# Nanobody design against YcgL domain-containing protein IPMB12_08750

The target was the YcgL domain-containing protein IPMB12_08750, possibly just one domain of it.

Target sequence: MWCFIYRSTKKMGSYLYIEKENDFSPVPEELMKLFGKPVFAMKLYLDDARKLAAATPQEIKQKMAEQGYFLQMLREDDFKI

Starting nanobody: ELQLVESGGGLVQAGGSLTVSCAASGDTSSIFNRGWSRQAPGKERELVAEISRSGSTHYADTVKGRFTISRDNAKNTLYLQMNSLKPEDTAMYYCAADTRTGLLLGLHWGQGTQVTVSG

A model of the two together, with the target as the first chain:
């Protein structure tokens, strides 16, 4: 699957993964307020057949299927409400 | 492992200019974005300027028009040219690099260089 990855300037070291470029509608408004203005980083293809070494690709795909996004946090406290 | 070392900080008069540098060594091929952040005493660290691998730049509104980020890819060195300096620009300036190794994204910081603007 393709994903589009954005950097947080407000919570540096945090990255947000979505399925459609510039479509943040799946992301809760409160989370987007804490994340700040997203800055496009890269488009990445998640290929299960080539990247079987770690659970991280499976975790990303599972979260994308469940909620429409994946948030990689540097500090979990950055996103506590 | 990626290492970032800042240099070029110092004391400068208000209205003056200063250039800070950041040399990157180690696993520099993983870098997809580089930038400068600053932290004044008692304040949170804030983004100042950044440059992507493709060369796209972004500046904080407080420094736009006064600061210029640039890089020398052959030397793995990032620069911040600071002009028309103000006392409120006084801070520790940190170099940062966003990295990707496989699917692992991360952020690396240098130890910082102090910039003090007097007057």

The target's site combined strand residues, including Ile5, Arg7, Tyr15, Met42 and Leu44, with loops around Met12, Arg50 and Leu74. The nanobody initially met it through CDR3, helped by CDR1, CDR2 and the framework. Numbering is sequential along each chain, and all replacements were in the binder. Every structure and binding outcome here was computed rather than measured.

## Round 1

The predicted binding outcome for p.Arg100Tyr with p.Gly106Phe, compared with the start, was a loss. In CDR3, Arg100 had rested on target Met42, while Gly106 made a backbone hydrogen bond to target Tyr15. Two new rings may have crowded the loop, but the variant could not be placed reliably and was dropped.

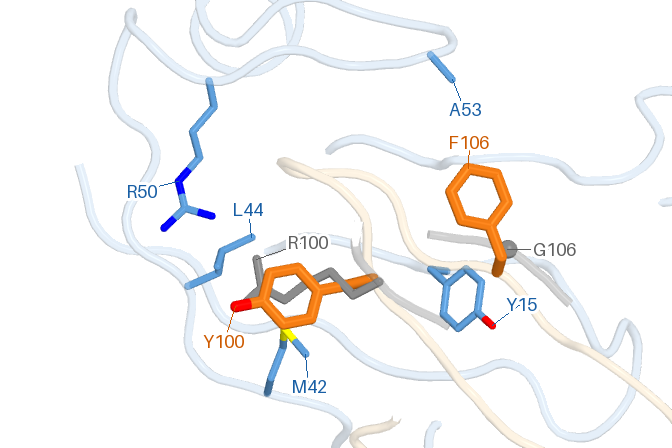
Replacements p.Arg100Tyr and p.Gly106Phe (old side chains gray, new orange), with target Tyr15, Met42 and Leu44 in blue. These views use one predicted model apiece and draw its polar contacts as dashes; some don't hold up in repeat predictions, and the text doesn't count them.

## Round 2

For p.Asn33Glu, p.Arg100Tyr and p.Leu103Ile, computed binding was much weaker. Asn33 in CDR1 had hydrogen-bonded to target Arg7, and Leu103 in CDR3 had covered target Leu44, Leu46 and Pro57. Glutamate can pair with arginine, but no dependable pose emerged to show whether it did. The start remained the current lead.

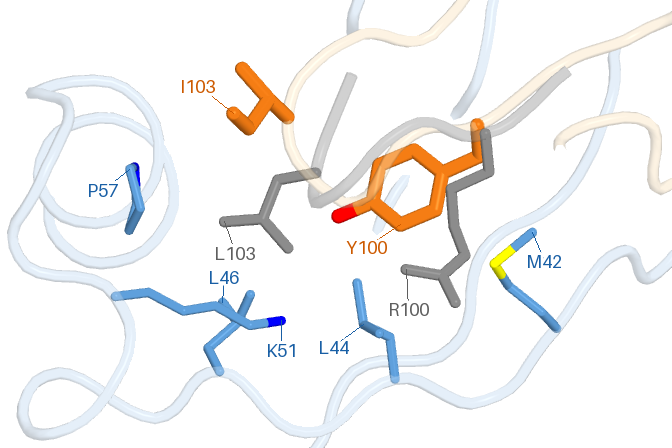
Replacements p.Leu103Ile and p.Arg100Tyr, overlaid on the earlier pose, with target Met42, Leu44, Leu46 and Pro57.

## Round 3

Together, p.Asn33Val and p.Leu103Phe were predicted to leave the binder holding the target far less tightly. Valine lacks the amide that had faced target Arg7, and phenylalanine may have fitted the target's Leu44 patch poorly. The pose was too uncertain to separate these possibilities, and neither replacement was kept.

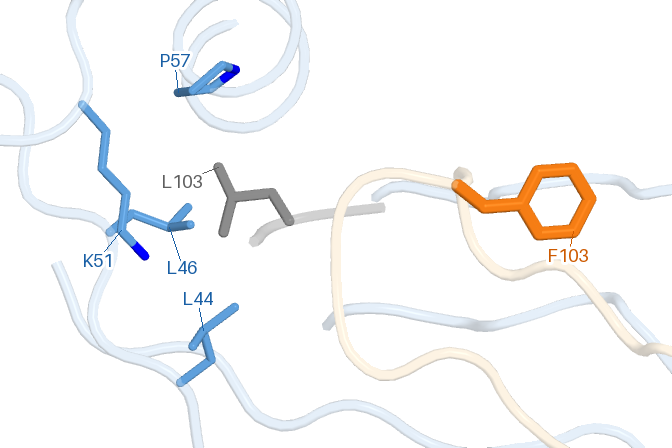
Replacement p.Leu103Phe, overlaid on the earlier pose, with target Leu44, Leu46 and Pro57.

## Round 4

Introducing p.Arg53Asp and p.His58Asn gave an improvement in modelled binding. Neither CDR2 position had made a lasting contact. Afterwards Asp53 still made none, and Asn58 only grazed target Thr9, so the contacts explained little. This variant became the current lead.

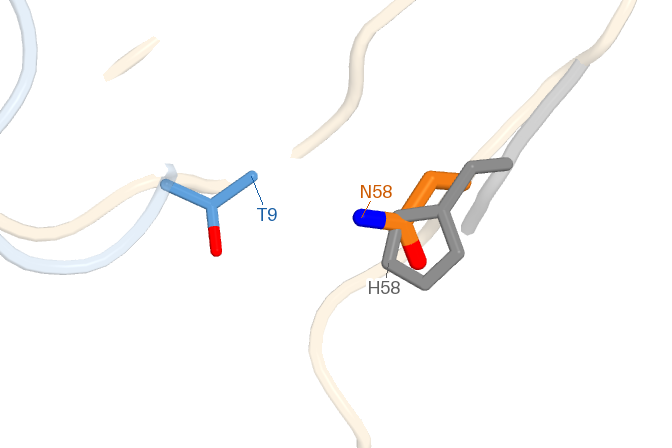
Replacement p.His58Asn with target Thr9.

## Round 5

The pair p.Leu105Phe and p.Gly106Lys pushed predicted binding downward. In CDR3, Leu105 had nestled against target Ile5, Tyr15 and Met42, with a backbone hydrogen bond to target Gln72. Enlarging both it and the neighboring glycine may have spoiled that fit. The variant lacked a trustworthy pose and was set aside.

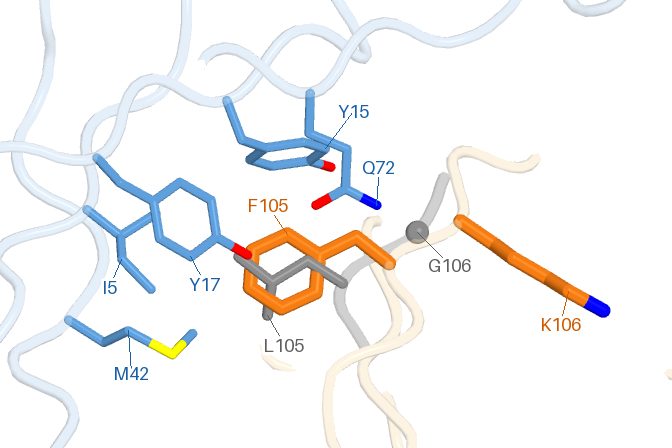
Replacements p.Leu105Phe and p.Gly106Lys with target Ile5, Tyr15, Met42 and Gln72.

## Round 6

Introduced into the current lead, p.Asn33Val, p.Ser56Asp and p.Asn58His were a large setback for computed binding. Binder Asn33 had leaned on target Arg7, Ser56 in CDR2 had no stable partner, and His58 reversed part of round 4. The complex was too uncertain to assign blame, and the lead stood.

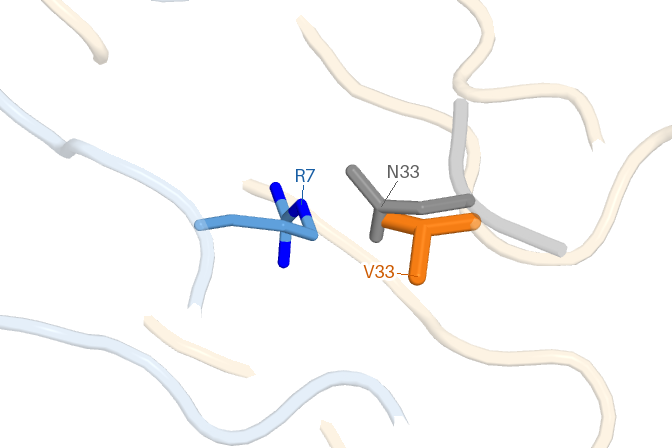
Replacement p.Asn33Val with target Arg7.

## Round 7

For p.Leu103Trp with p.Leu105Trp, the predicted outcome against the current lead was a heavy loss. Both CDR3 leucines had occupied hydrophobic patches, around target Leu44 and Tyr15 respectively. Two indole rings were plausibly too bulky, although no reliable pose confirmed this. Both were discarded.

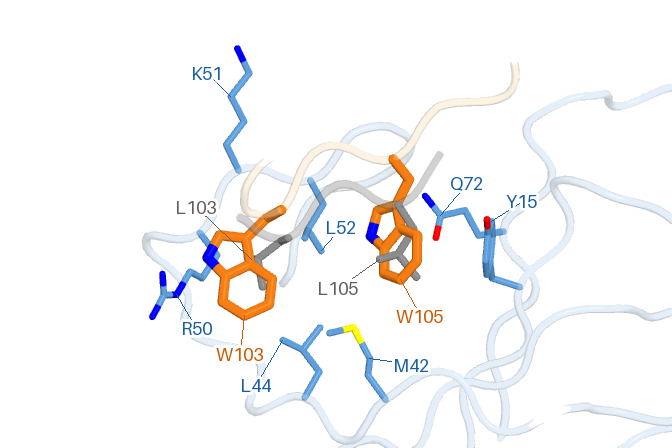
Replacements p.Leu103Trp and p.Leu105Trp with target Tyr15, Met42, Leu44 and Arg50.

## Round 8

With p.Ser56Asp, p.Asp98Glu and p.Leu103His, computed binding was tighter. In CDR3, the longer Glu98 kept aspartate's hydrogen bond to target Tyr15, reached target Met12 and bonded to the backbone of target Gly13. Binder His103 stayed on target Leu44 but traded Leu46 and Pro57 for packing and a hydrogen bond with Arg50. Binder Asp56 found no partner.

The pose shifted: binder Asn58 bonded to the backbone of target Thr9 and binder Ala96 met target Met12, while binder Leu105 left target Ile5. The added polar contacts may have helped, but no replacement was isolated. All three were carried forward.

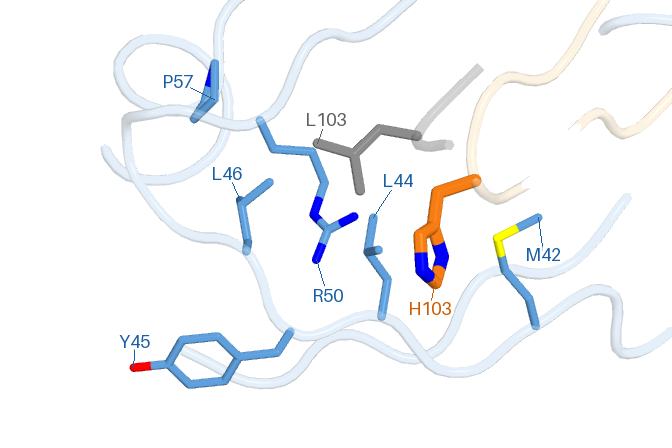
Replacement p.Leu103His with target Leu44, Leu46, Arg50 and Pro57.

## Round 9

Combining p.Arg34Met and p.Glu98His was expected to leave the binder attached much less tightly. Position 34 in CDR1 lost its faint contact with target Met12. Binder His98 still bonded to target Tyr15, but lay against Arg7 and Tyr15 instead of Met12. The pose moved and the bond to target Thr9 disappeared, suggesting a poorer grip on that loop. The lead stood.

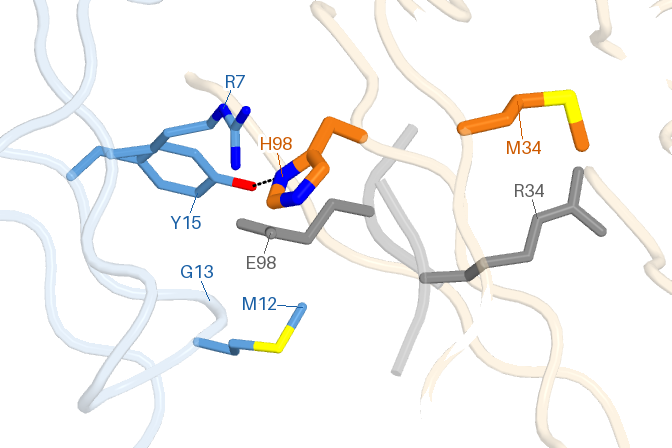
Replacements p.Glu98His and p.Arg34Met with target Arg7, Met12, Gly13 and Tyr15.

## Round 10

Introducing p.Glu98Asp and p.Leu107Ile brought a decline in predicted binding. Ile107 in CDR3 preserved leucine's contacts with target Met12, Gly13 and Leu74, whereas Asp98 retained only the bond to target Tyr15. Binder Asn33 gained a bond to target Arg7, but Asn58 lost its bond to target Thr9. The shorter acid seemed the likelier cause, and neither replacement was kept.

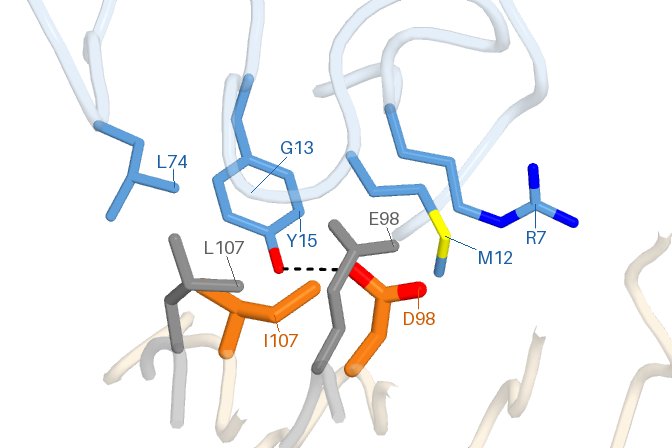
Replacements p.Leu107Ile and p.Glu98Asp with target Met12, Gly13, Tyr15 and Leu74.

## Round 11

Together, p.Phe32Leu, p.Glu98His and p.His108Val drove modelled binding sharply downward. Phe32 in CDR1 had only brushed target Arg7 and Tyr15, and His108 in CDR3 had no regular contact. Suspicion therefore fell on removing the well-connected Glu98, though the discarded variant had no credible pose.

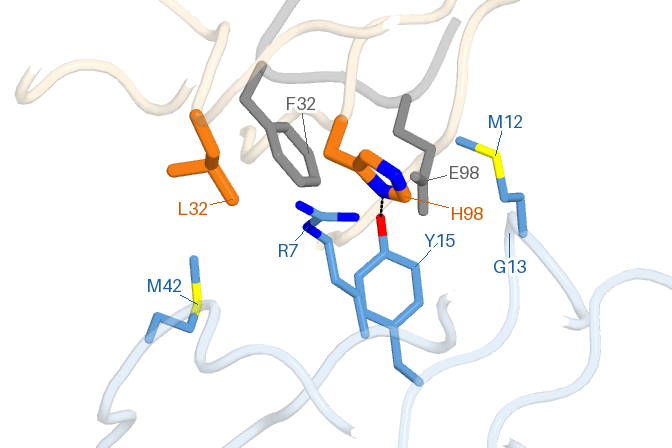
Replacements p.Glu98His and p.Phe32Leu with target Arg7, Met12, Gly13 and Tyr15.

## Round 12

In this binder, p.Asn58Leu and p.Glu98Leu were a major setback for predicted binding. The old residues had hydrogen-bonded to target Thr9, Gly13 and Tyr15. Leucine side chains cannot do so, which may explain why no convincing complex emerged. The lead was unchanged.

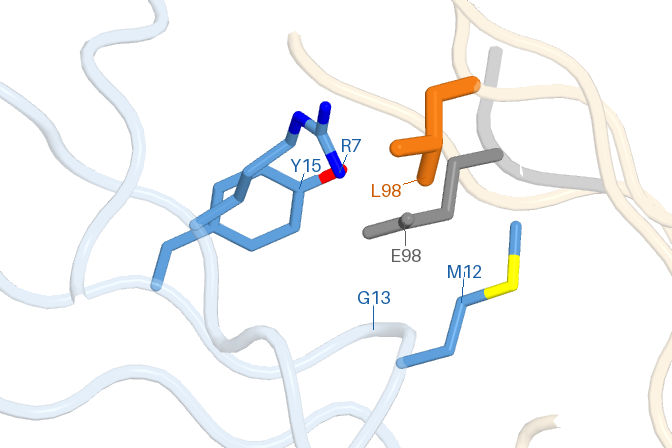
Replacement p.Glu98Leu with target Arg7, Met12, Gly13 and Tyr15.

## Round 13

The computed outcome for p.Glu50Ser with p.Gly106Ile, relative to the current lead, was a large loss. Serine could not maintain the salt bridge from Glu50 in CDR2 to target Arg7, and isoleucine added bulk where glycine had skimmed target Tyr15 and Leu74. With the pose unresolved, either could have been responsible, and both were dropped.

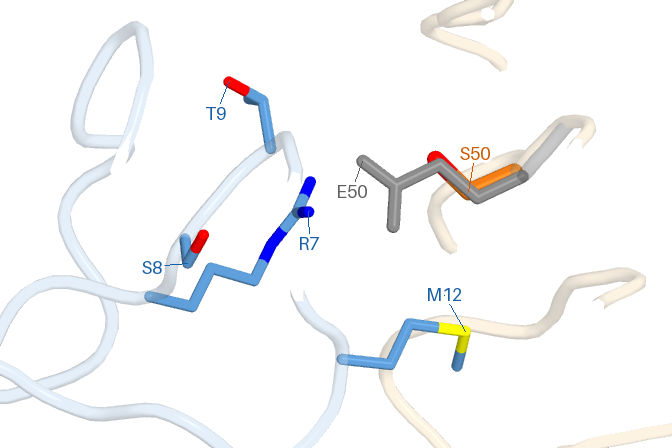
Replacement p.Glu50Ser with target Arg7, Thr9 and Met12.

## Round 14

For p.Thr101Val, p.Leu105Val and p.His108Met, the prediction was far weaker binding. Of these CDR3 residues, only Leu105 had consistently touched the target, at Tyr15 and Met42. Valine may have been too short to fill that space, but its placement was uncertain. The lead held.

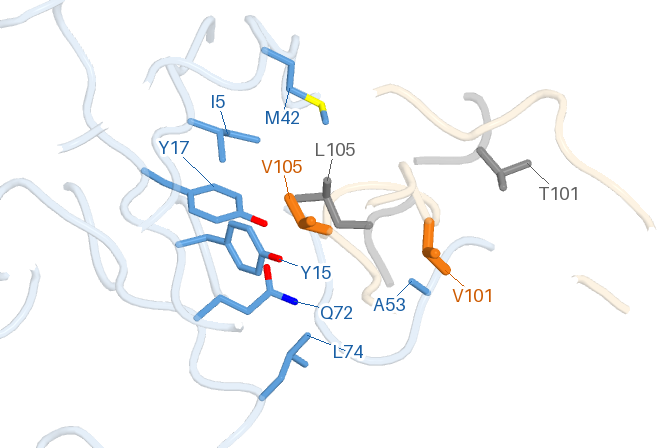
Replacements p.Leu105Val and p.Thr101Val with target Ile5, Tyr15 and Met42.

## Round 15

As modelled, p.Phe32Met, p.Gly35Asp and p.Leu107Val left the nanobody binding much less tightly. Gly35 in CDR1 had lightly touched target Met12, which binder Leu107 also covered. A charge beside methionine or a shorter cover could each have been costly, though no firm pose showed which. None was retained.

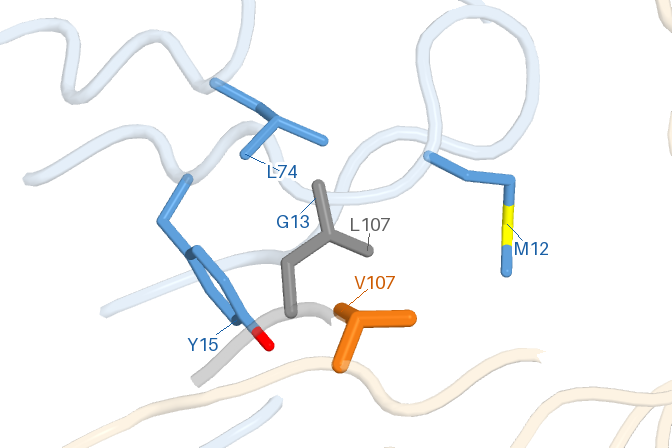
Replacement p.Leu107Val with target Met12, Gly13 and Leu74.

## Round 16

Introducing p.Ser30Asn and p.Asn58Arg produced a steep decline in computed binding. Position 30 in CDR1 had no stable contact either way. Binder Arg58 lay against target Thr9 without asparagine's hydrogen bond to its backbone, and binder Ala96 left target Met12. This suggested that packing was no substitute for that bond, and the lead stood.

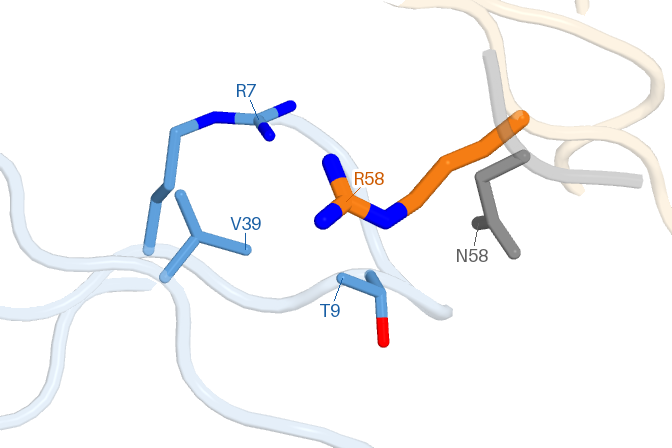
Replacement p.Asn58Arg with target Arg7, Thr9 and Val39.

## Round 17

The combination of p.Gly35Arg, p.Asn58His and p.Thr101Tyr pushed predicted binding far downward. It put a long, charged side chain near target Met12, removed the asparagine bonded to target Thr9 and enlarged a position without lasting contacts. Crowding was plausible, but the variant could not be positioned with confidence and was dropped.

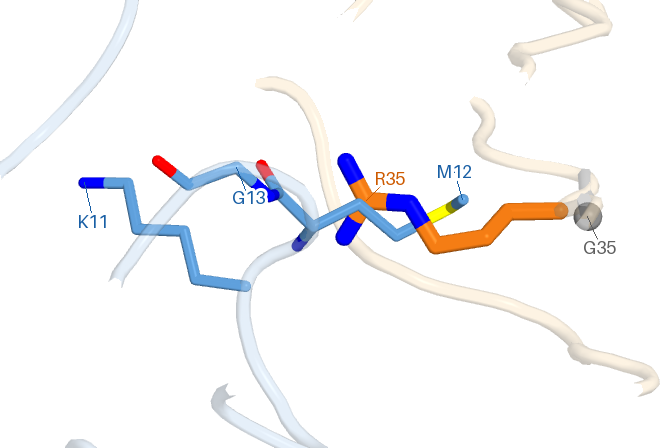
Replacement p.Gly35Arg, overlaid on the earlier pose, with target Lys11, Met12 and Gly13.

## Round 18

Introduced together, p.Asn33Val and p.Leu104Glu were an improvement for predicted binding. Binder Val33 packed against target Arg7, which asparagine had by then only grazed. In CDR3, Glu104 exchanged leucine's packing on target Leu52 and Ala53 for glancing contact with Lys51 and Leu52, perhaps suiting that loop's positive charge. Binder Glu98 lost its bond to target Gly13, and binder His103 left target Leu44.

Both replacements were carried forward. Val33 had also appeared in two losing variants, so its companions or the surrounding sequence probably made the difference.

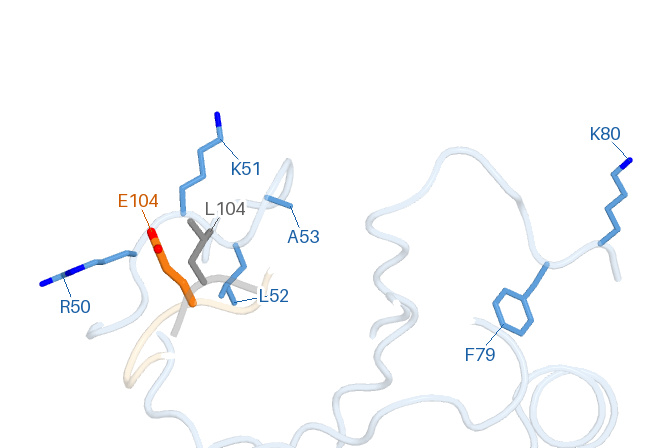
Replacement p.Leu104Glu with target Arg50, Lys51, Leu52 and Ala53.

## Round 19

The modelled outcome for p.Arg34Ser with p.Gly35Ala, against the current lead, was a loss. In CDR1, Ala35 pressed more closely on target Met12, while Ser34 lost touch with it. Binder Leu47 left target Lys10, and the hydrogen bond to target Thr9 vanished. The pair may have disturbed the fit along this loop, and it was not kept.

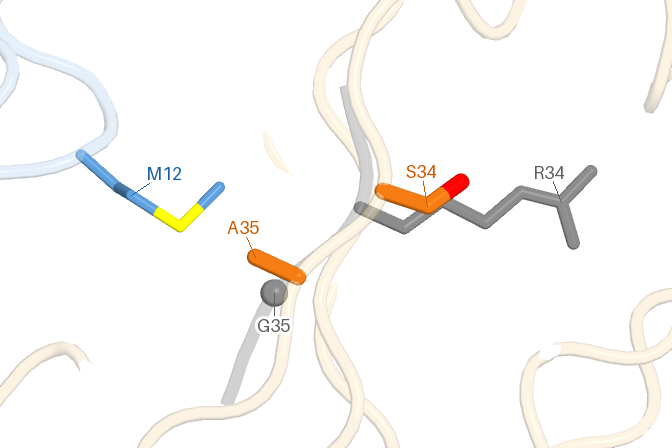
Replacements p.Gly35Ala and p.Arg34Ser with target Met12.

## The final design

The best design came from round 18 and carried p.Asn33Val, p.Arg53Asp, p.Ser56Asp, p.His58Asn, p.Asp98Glu, p.Leu103His and p.Leu104Glu. Its predicted binding was far better than the start's, with moderate confidence in the interface.

Final sequence: ELQLVESGGGLVQAGGSLTVSCAASGDTSSIFVRGWSRQAPGKERELVAEISDSGDTNYADTVKGRFTISRDNAKNTLYLQMNSLKPEDTAMYYCAAETRTGHELGLHWGQGTQVTVSG

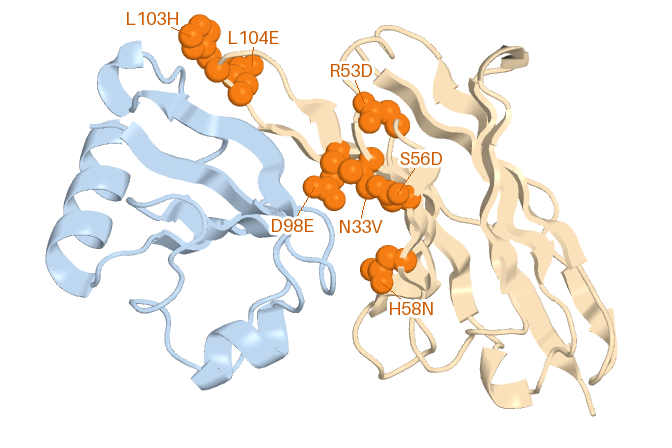
The final complex, with the target pale blue, the binder pale orange and side chains differing from the start as orange spheres.

## What this target wants from a binder

The predictions favored glutamates at binder positions 50 and 98, both finally forming salt bridges with target Arg7, with Glu98 also reaching target Met12 and Tyr15. They favored asparagine at 58, whose bond to the backbone of target Thr9 was missing from several weaker variants.

Medium-sized hydrophobic residues supplied much of the packing: binder Leu105 on target Ile5, Tyr15 and Met42, and binder Leu47 and Leu107 around target Met12. Binder Arg100 and His103 bonded to the backbones of target Ala41 and Asp48, respectively. The binder's His103, Val33 and Glu104 were favored only as parts of combinations.

The predictions argued against enlarging binder Gly35 or Gly106, making Leu105 aromatic or shorter, and giving up Glu50, Asn58 or Glu98, although each of these warnings rested on replacements made alongside others.